User: What is the target, and where does the binder sit on it?

Expert: It is a DUF6318 domain-containing protein from Cellulosimicrobium, possibly just one domain of it. The site spans helices, strands and an acidic loop. All structures and binding outcomes here are computed predictions, with nothing measured.

User: Here is the target: MERDDAEGAAAAAEYFLELYPYVMATGDTADWEAMSHSQCDTCSDFLEQARTISLRDDVFSGGTVAATVDEPGRYVRDEATGLQPLDLTFEQEPISIVDRDGAEVFSTSMESDTRRVEMGTLDGEWIVVTIGEIPS

And the starting nanobody, our current lead: QVQLVETGGGLVQAGGSLRLSCATSGFTLSKSFSGWYRQAPGKERELVASITTTDRTYYADSVKGRFTISRDNAKNTISLEMNSLKPDDTAVYYCNILKSSGLFMSNWGQGTQVTVSS

A model of the two together, with the target as the first chain:
Amino acid sequence: MERDDAEGAAAAAEYFLELYPYVMATGDTADWEAMSHSQCDTCSDFLEQARTISLRDDVFSGGTVAATVDEPGRYVRDEATGLQPLDLTFEQEPISIVDRDGAEVFSTSMESDTRRVEMGTLDGEWIVVTIGEIPS
Amino acid sequence: QVQLVETGGGLVQAGGSLRLSCATSGFTLSKSFSGWYRQAPGKERELVASITTTDRTYYADSVKGRFTISRDNAKNTISLEMNSLKPDDTAVYYCNILKSSGLFMSNWGQGTQVTVSS
Repeated sequence: MERDDAEGAAAAAEYFLELYPYVMATGDTADWEAMSHSQCDTCSDFLEQARTISLRDDVFSGGTVAATVDEPGRYVRDEATGLQPLDLTFEQEPISIVDRDGAEVFSTSMESDTRRVEMGTLDGEWIVVTIGEIPS
Repeated sequence: QVQLVETGGGLVQAGGSLRLSCATSGFTLSKSFSGWYRQAPGKERELVASITTTDRTYYADSVKGRFTISRDNAKNTISLEMNSLKPDDTAVYYCNILKSSGLFMSNWGQGTQVTVSS
């Protein structure tokens, strides 16, 4: 683990989300699998999306993610659970998925949002335990 | 908020038929990629059938020719017609979607149990 503080957790969370277009375009799920807690529903959904694209032999393009945790040091690790909460803001460029015949499967517009991420550790590495909505 | 509710499961003899329904709300169904998935005990969840925003369909090899997915945008439903059911089709069946305004799939519902007796 390069850093075991909030800065390290933030970097891992940002990296996890920024992998999205790479994983979807290539089907290379290894890093996401290694960084996903077994109880992370959102992580499982991401893996399922990637598997579906590969299974259908669809072509994914776009979807670049820029993710940022502002001032990671302001977040306090939960002593009872060991989890590091972080609020992660991201922007994602439009996604385009087409099938092998060039017909549209799915597309999106530009997205910007903030999510609550809880980071844990496994074998000395940061992993994503939950990604959820910020209460309004 | 996106909501997906699966119904139509039950116990059926091998060779029988069932029709599953997925009631949807909180998004534009016609602009979504929609799928039916299943999970048998001790196995990973797998894609069974999908339908694209342009109504192109996909089926897993294990169900091709026996299952039909459809989408009714006016009724906000996604359906899975299952014919010639086999004991290996026993699983909890789920629907899910990718919506046009998000990086995230919707939350998984509780699913509907399909049990095929031999």

Numbering is sequential along each chain, not an antibody scheme. In the first trial, is predicted binding worse or better with T54S?

Expert: Better, so this becomes the current lead. In CDR2, serine keeps threonine's hydrogen bond to the backbone of target Glu104, and binder Thr52 now bonds there too. Shedding a methyl may let the loop settle, although CDR3 loses some contacts.

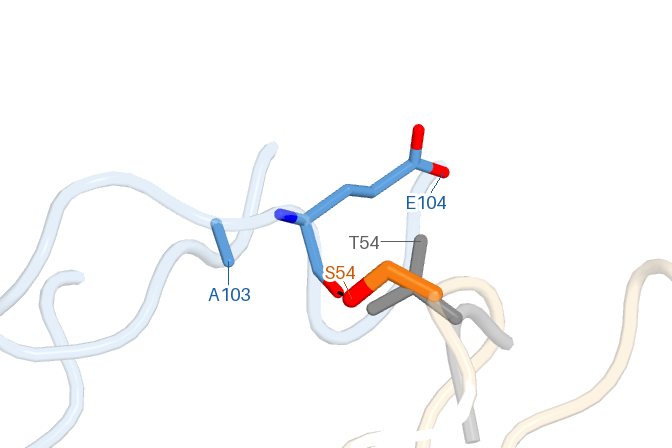
T54S near target Ala103 and Glu104, with the old side chain gray, the new orange and target residues blue. Here and below, any dashes link polar atoms that lie close in one sampled model; only those that persist from model to model count as bonds in the text.

User: Estimate whether T52D improves, impairs or maintains binding.

Expert: It likely impairs it. This CDR2 residue still touches target Val105, but trades its bond to the Glu104 backbone for a salt bridge with target Arg56. Repulsion from nearby target Asp99 may offset that bridge.

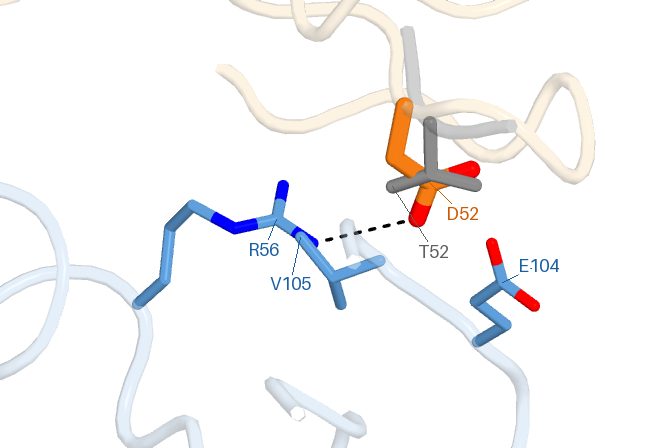
T52D with target Arg56, Glu104 and Val105.

User: What do T53Y, S100V and F104H together do to the strength of the complex?

Expert: They are predicted to weaken it greatly. Binder Tyr53 and Val100 add contacts, but position 53 in CDR2 loses its backbone pairing with target Val105. In CDR3, Phe104 nestles among target Thr42, Phe46, Phe90, Arg115 and Ile131, whereas the more polar histidine only grazes that pocket. Either loss could matter.

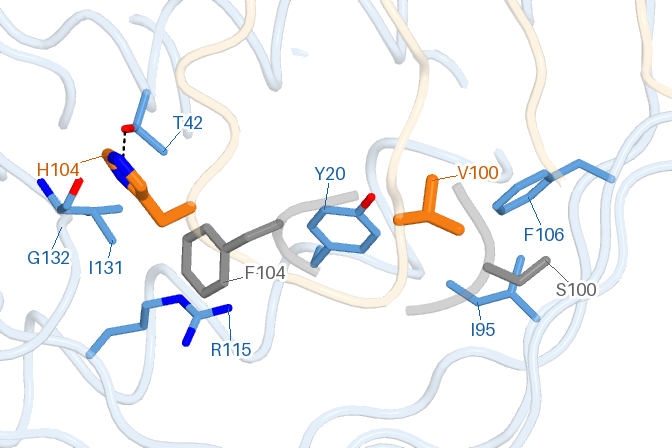
F104H and S100V with target Tyr20, Thr42, Phe106, Arg115 and Ile131.

User: Would S54V strengthen the binder's grip?

Expert: No, the modelled grip is far weaker. The bond to the target Glu104 backbone disappears, as do those from binder Thr52 and Thr53 to that residue. Valine resembles threonine without its hydroxyl, so that group probably anchors the network.

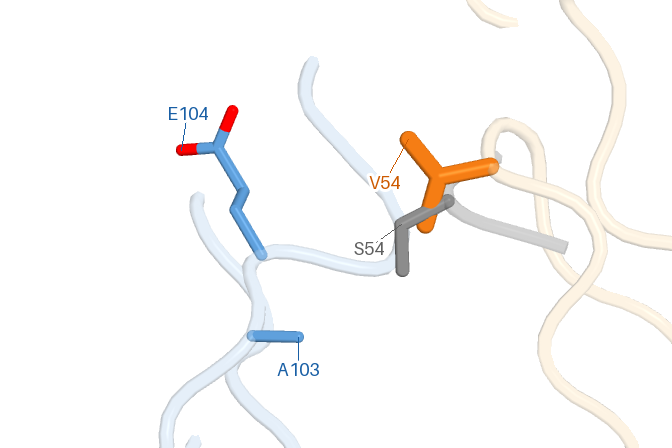
S54V beside target Ala103 and Glu104.

User: Is the effect of G102L on affinity positive, negative or null?

Expert: Essentially null in the prediction, so the current lead stays. Where this CDR3 glycine makes little contact, leucine reaches target Tyr20, Phe46, Val65, Phe90 and Gln92. But the pose shifts and binder Leu103 and Phe104 lose contacts, perhaps cancelling the gain.

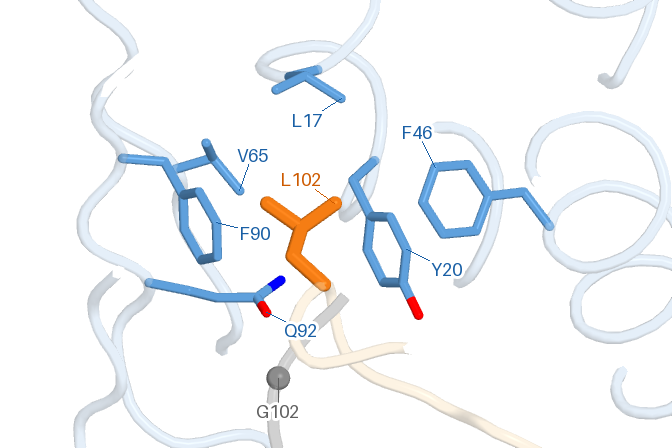
G102L with target Tyr20, Phe46, Val65, Phe90 and Gln92, the old binder overlaid on the new pose.

User: Explain whether S50A gains or loses affinity against the current lead.

Expert: It loses a great deal of predicted affinity. Binder Ser50, in CDR2, hydrogen-bonds to target Arg56, which alanine's side chain cannot do. That may be the cause, but the variant cannot be placed reliably, so its contacts are unknown.

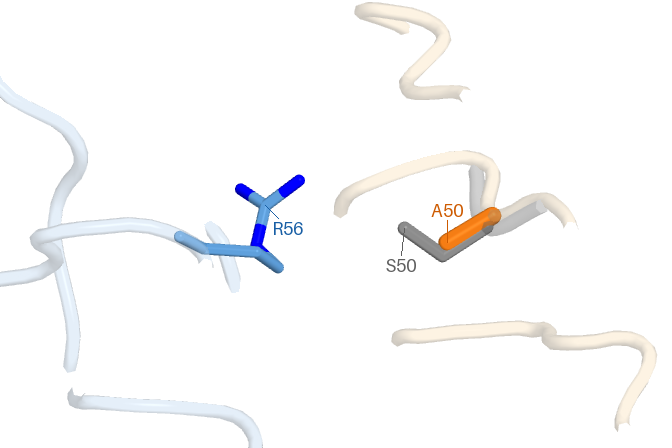
S50A near target Arg56, overlaid on the earlier pose.

User: Is binding worse or better with S50Q, S54H and R56F?

Expert: Far worse, as computed, with no dependable placement. All alter polar links from CDR2: Ser50 to target Arg56, Ser54 to target Glu104, and binder Arg56 to target Asp99 and Asp101. Their shares cannot be separated.

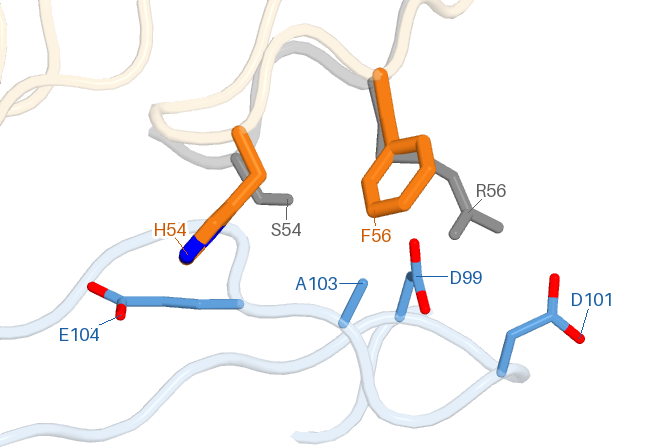
R56F and S54H near target Asp99, Asp101 and Glu104, overlaid on the earlier pose.

User: Estimate whether R56Q alone improves, impairs or maintains binding.

Expert: It likely impairs it severely, and the pose becomes uncertain. Neutral glutamine cannot replace binder Arg56's salt bridges to target Asp99 and Asp101, suggesting that this acidic loop needs a positive partner.

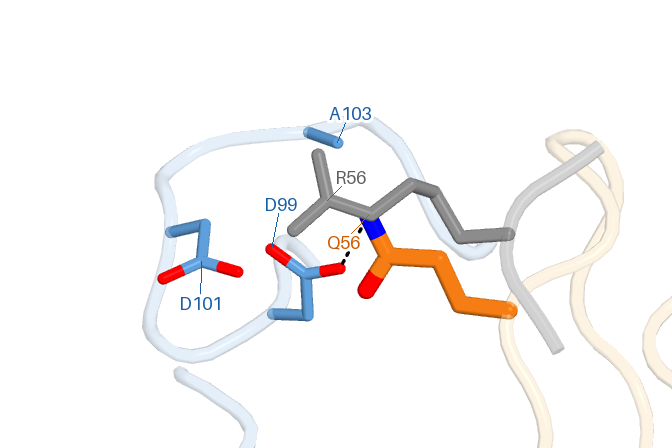
R56Q with target Asp99, Asp101 and Ala103.

User: What do K31M, Y58R and S106A do to the complex?

Expert: They weaken it sharply in the prediction, leaving no trustworthy pose. Binder Lys31 and Ser106 only skim the target, while Tyr58 rests against target Leu55 and Arg56. Arginine there could repel the target's arginine, though that change is not isolated.

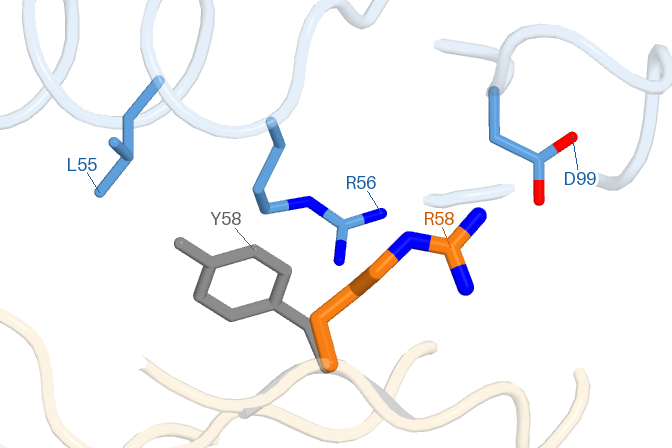
Y58R near target Leu55, Arg56 and Asp99, overlaid on the earlier pose.

User: Would S32V strengthen the grip?

Expert: No, predicted binding stays roughly where it is, and the change is dropped. This CDR1 serine only brushes target Phe106, and valine makes no lasting contact, so little seems at stake.

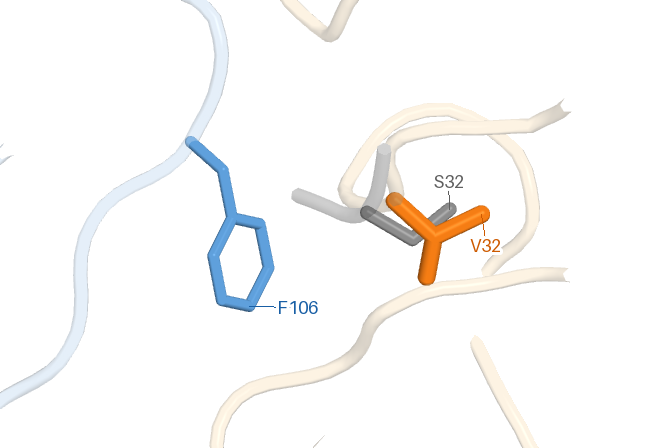
S32V near target Phe106.

User: Is the effect of T53H positive, negative or null?

Expert: Negative, by prediction. Histidine leans on target Glu104 but loses threonine's hydrogen bond to it and the backbone pairing with target Val105. Binder Thr52 and Ser54 also release Glu104, suggesting that the ring unsettles CDR2.

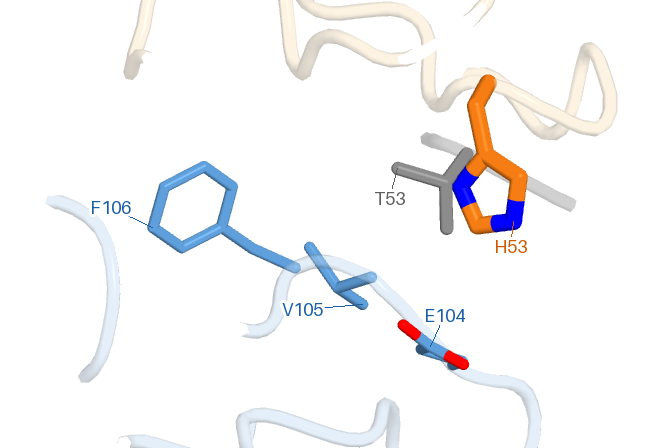
T53H with target Glu104, Val105 and Phe106.

User: Does M105V gain or lose affinity?

Expert: Neither; computed affinity is about conserved, and the current lead stands. This CDR3 methionine touches target Phe106, while valine makes only glancing contacts and binder Phe104 loses some packing. The contacts do not explain why this costs so little.

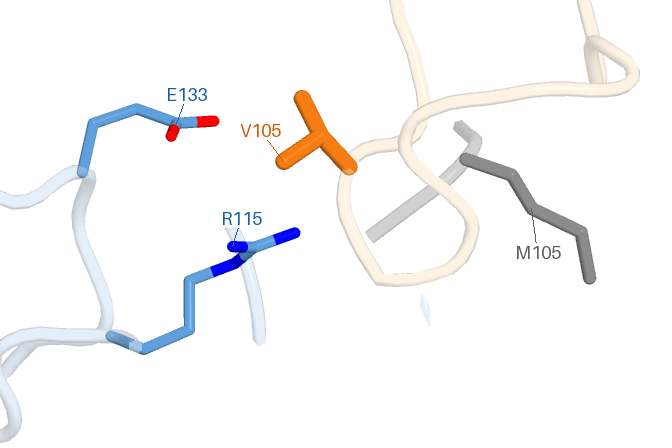
M105V with target Arg115 and Glu133, the old binder overlaid on the new pose.

User: Is binding worse or better with T53I, K99F and S100G?

Expert: Predicted to be better, and all three enter the current lead. Binder Ile53 gives up the bond to target Glu104 but keeps the Val105 backbone pairing and lies against Glu104, Val105 and Phe106. In CDR3, Phe99 replaces a scarcely engaged lysine and meets target Gln49, Ile53, Ile97 and Phe106, while Gly100 stays peripheral. Covering hydrophobic surface plausibly helps, but no single change can take the credit.

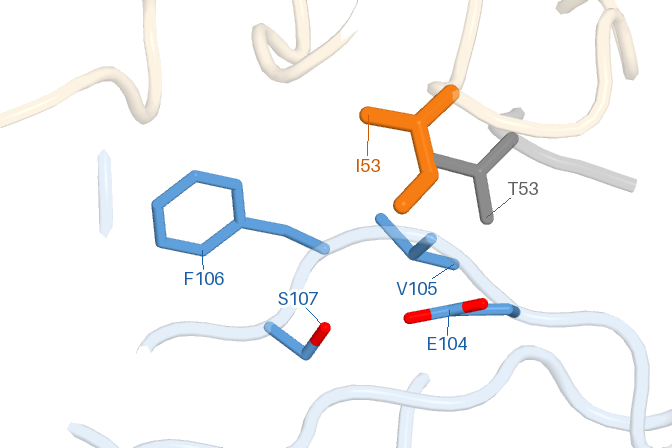
T53I with target Glu104, Val105, Phe106 and Ser107.

User: Estimate whether K31G, I53L and G100S improve, impair or maintain binding.

Expert: They likely impair it greatly. Binder positions 31 and 100 remain marginal contacts. Leu53 still touches target Val105 and Phe106 but loses the backbone pairing. Threonine and isoleucine branch near the backbone, which favors strand geometry and may help here, though the other changes could contribute.

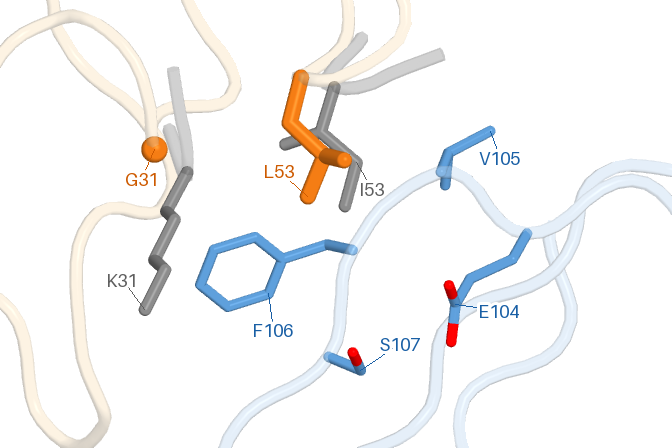
I53L and K31G with target Glu104, Val105 and Phe106.

User: What does S34M do to the strength of the complex?

Expert: It strengthens the modelled complex and joins the current lead. Neither residue at binder position 34 steadily touches the target, though framework Leu47 gains contact with target Thr52. The effect may be indirect, perhaps through packing within the nanobody.

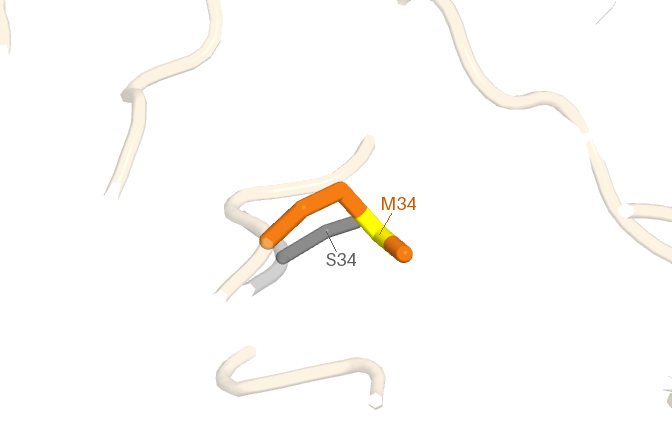
S34M, with no target residue close enough to draw.

User: Would T52D, D55G and G102N strengthen the grip?

Expert: No, expected binding is about level, so they are not kept. Binder Asp52 again bridges to target Arg56 while sitting near Asp99. Position 55 stays clear of the target and 102 remains peripheral. Removing binder Asp55's negative charge might compensate for Asp52, but the current lead has also changed since the earlier trial.

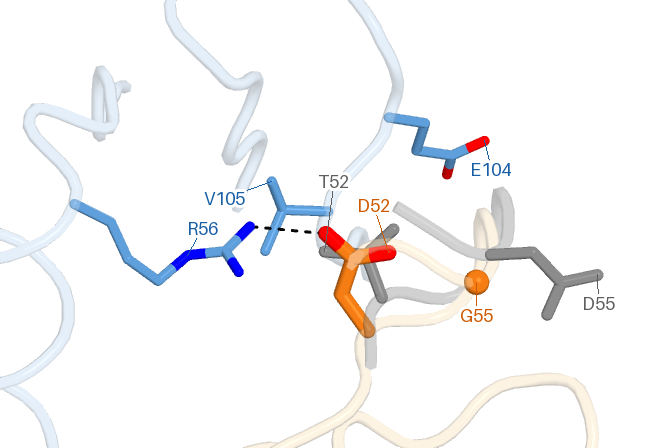
T52D and D55G with target Arg56, Glu104 and Val105.

User: Is the effect of I53T, G100S and G102N positive, negative or null?

Expert: Strongly negative, as predicted. Binder Thr53 bonds to the target Val105 backbone but lacks isoleucine's packing. Binder Ser54 loses its bond to target Glu104, and Trp108 its bond to target Asp45. Ser100 and Asn102 hardly engage, yet replacing glycines may constrain CDR3, so the cause stays open.

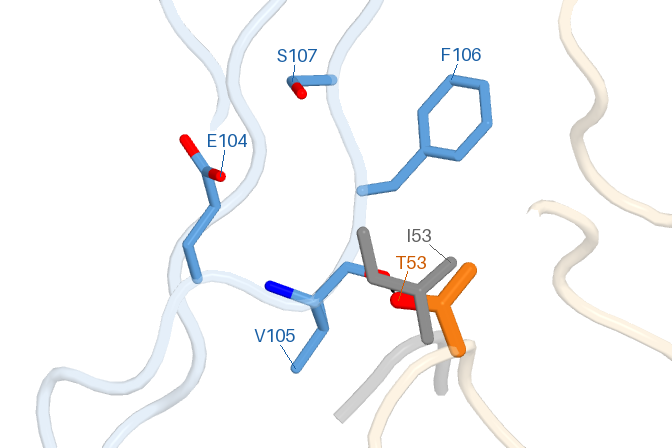
I53T with target Glu104, Val105, Phe106 and Ser107.

User: Which design is best overall?

Expert: The one carrying S34M, T53I, T54S, K99F and S100G, with a confidently modelled interface and far better predicted binding than the start: QVQLVETGGGLVQAGGSLRLSCATSGFTLSKSFMGWYRQAPGKERELVASITISDRTYYADSVKGRFTISRDNAKNTISLEMNSLKPDDTAVYYCNILFGSGLFMSNWGQGTQVTVSS

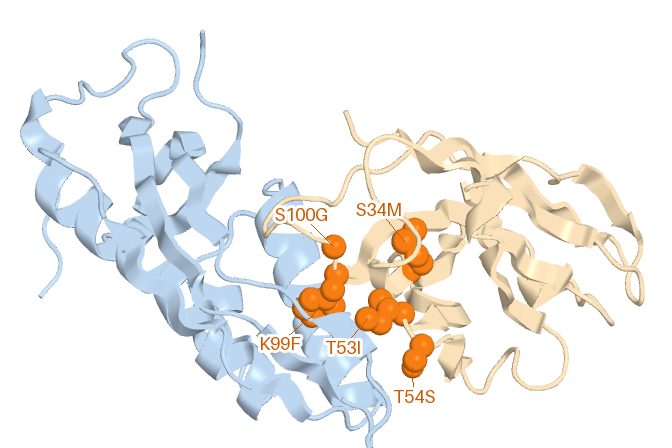
The final complex, target pale blue and binder pale orange, with changed side chains as orange spheres.

User: What does this target want from a binder?

Expert: In CDR2, the predictions favor arginine at 56 facing target Asp99 and Asp101, serine at 54 bonding to the Glu104 backbone, and isoleucine at 53 pairing with Val105. They also favor keeping Ser50, although its bond to target Arg56 is not evident in the final model.

Elsewhere, the favored design covers hydrophobic surface with binder Phe33, Tyr58, Phe99, Leu103 and Phe104, and bonds to target Asp45 through Ser106 and Trp108. Met34 seems to help indirectly, and Gly100 is worth retaining, though never tested alone.

The predictions argue against removing the charge at binder position 56 or the hydroxyls at 50 and 54, and against introducing aspartate alone at 52 or histidine at 53. Less certainly, they disfavor tyrosine or leucine at 53, arginine at 58 and histidine at 104.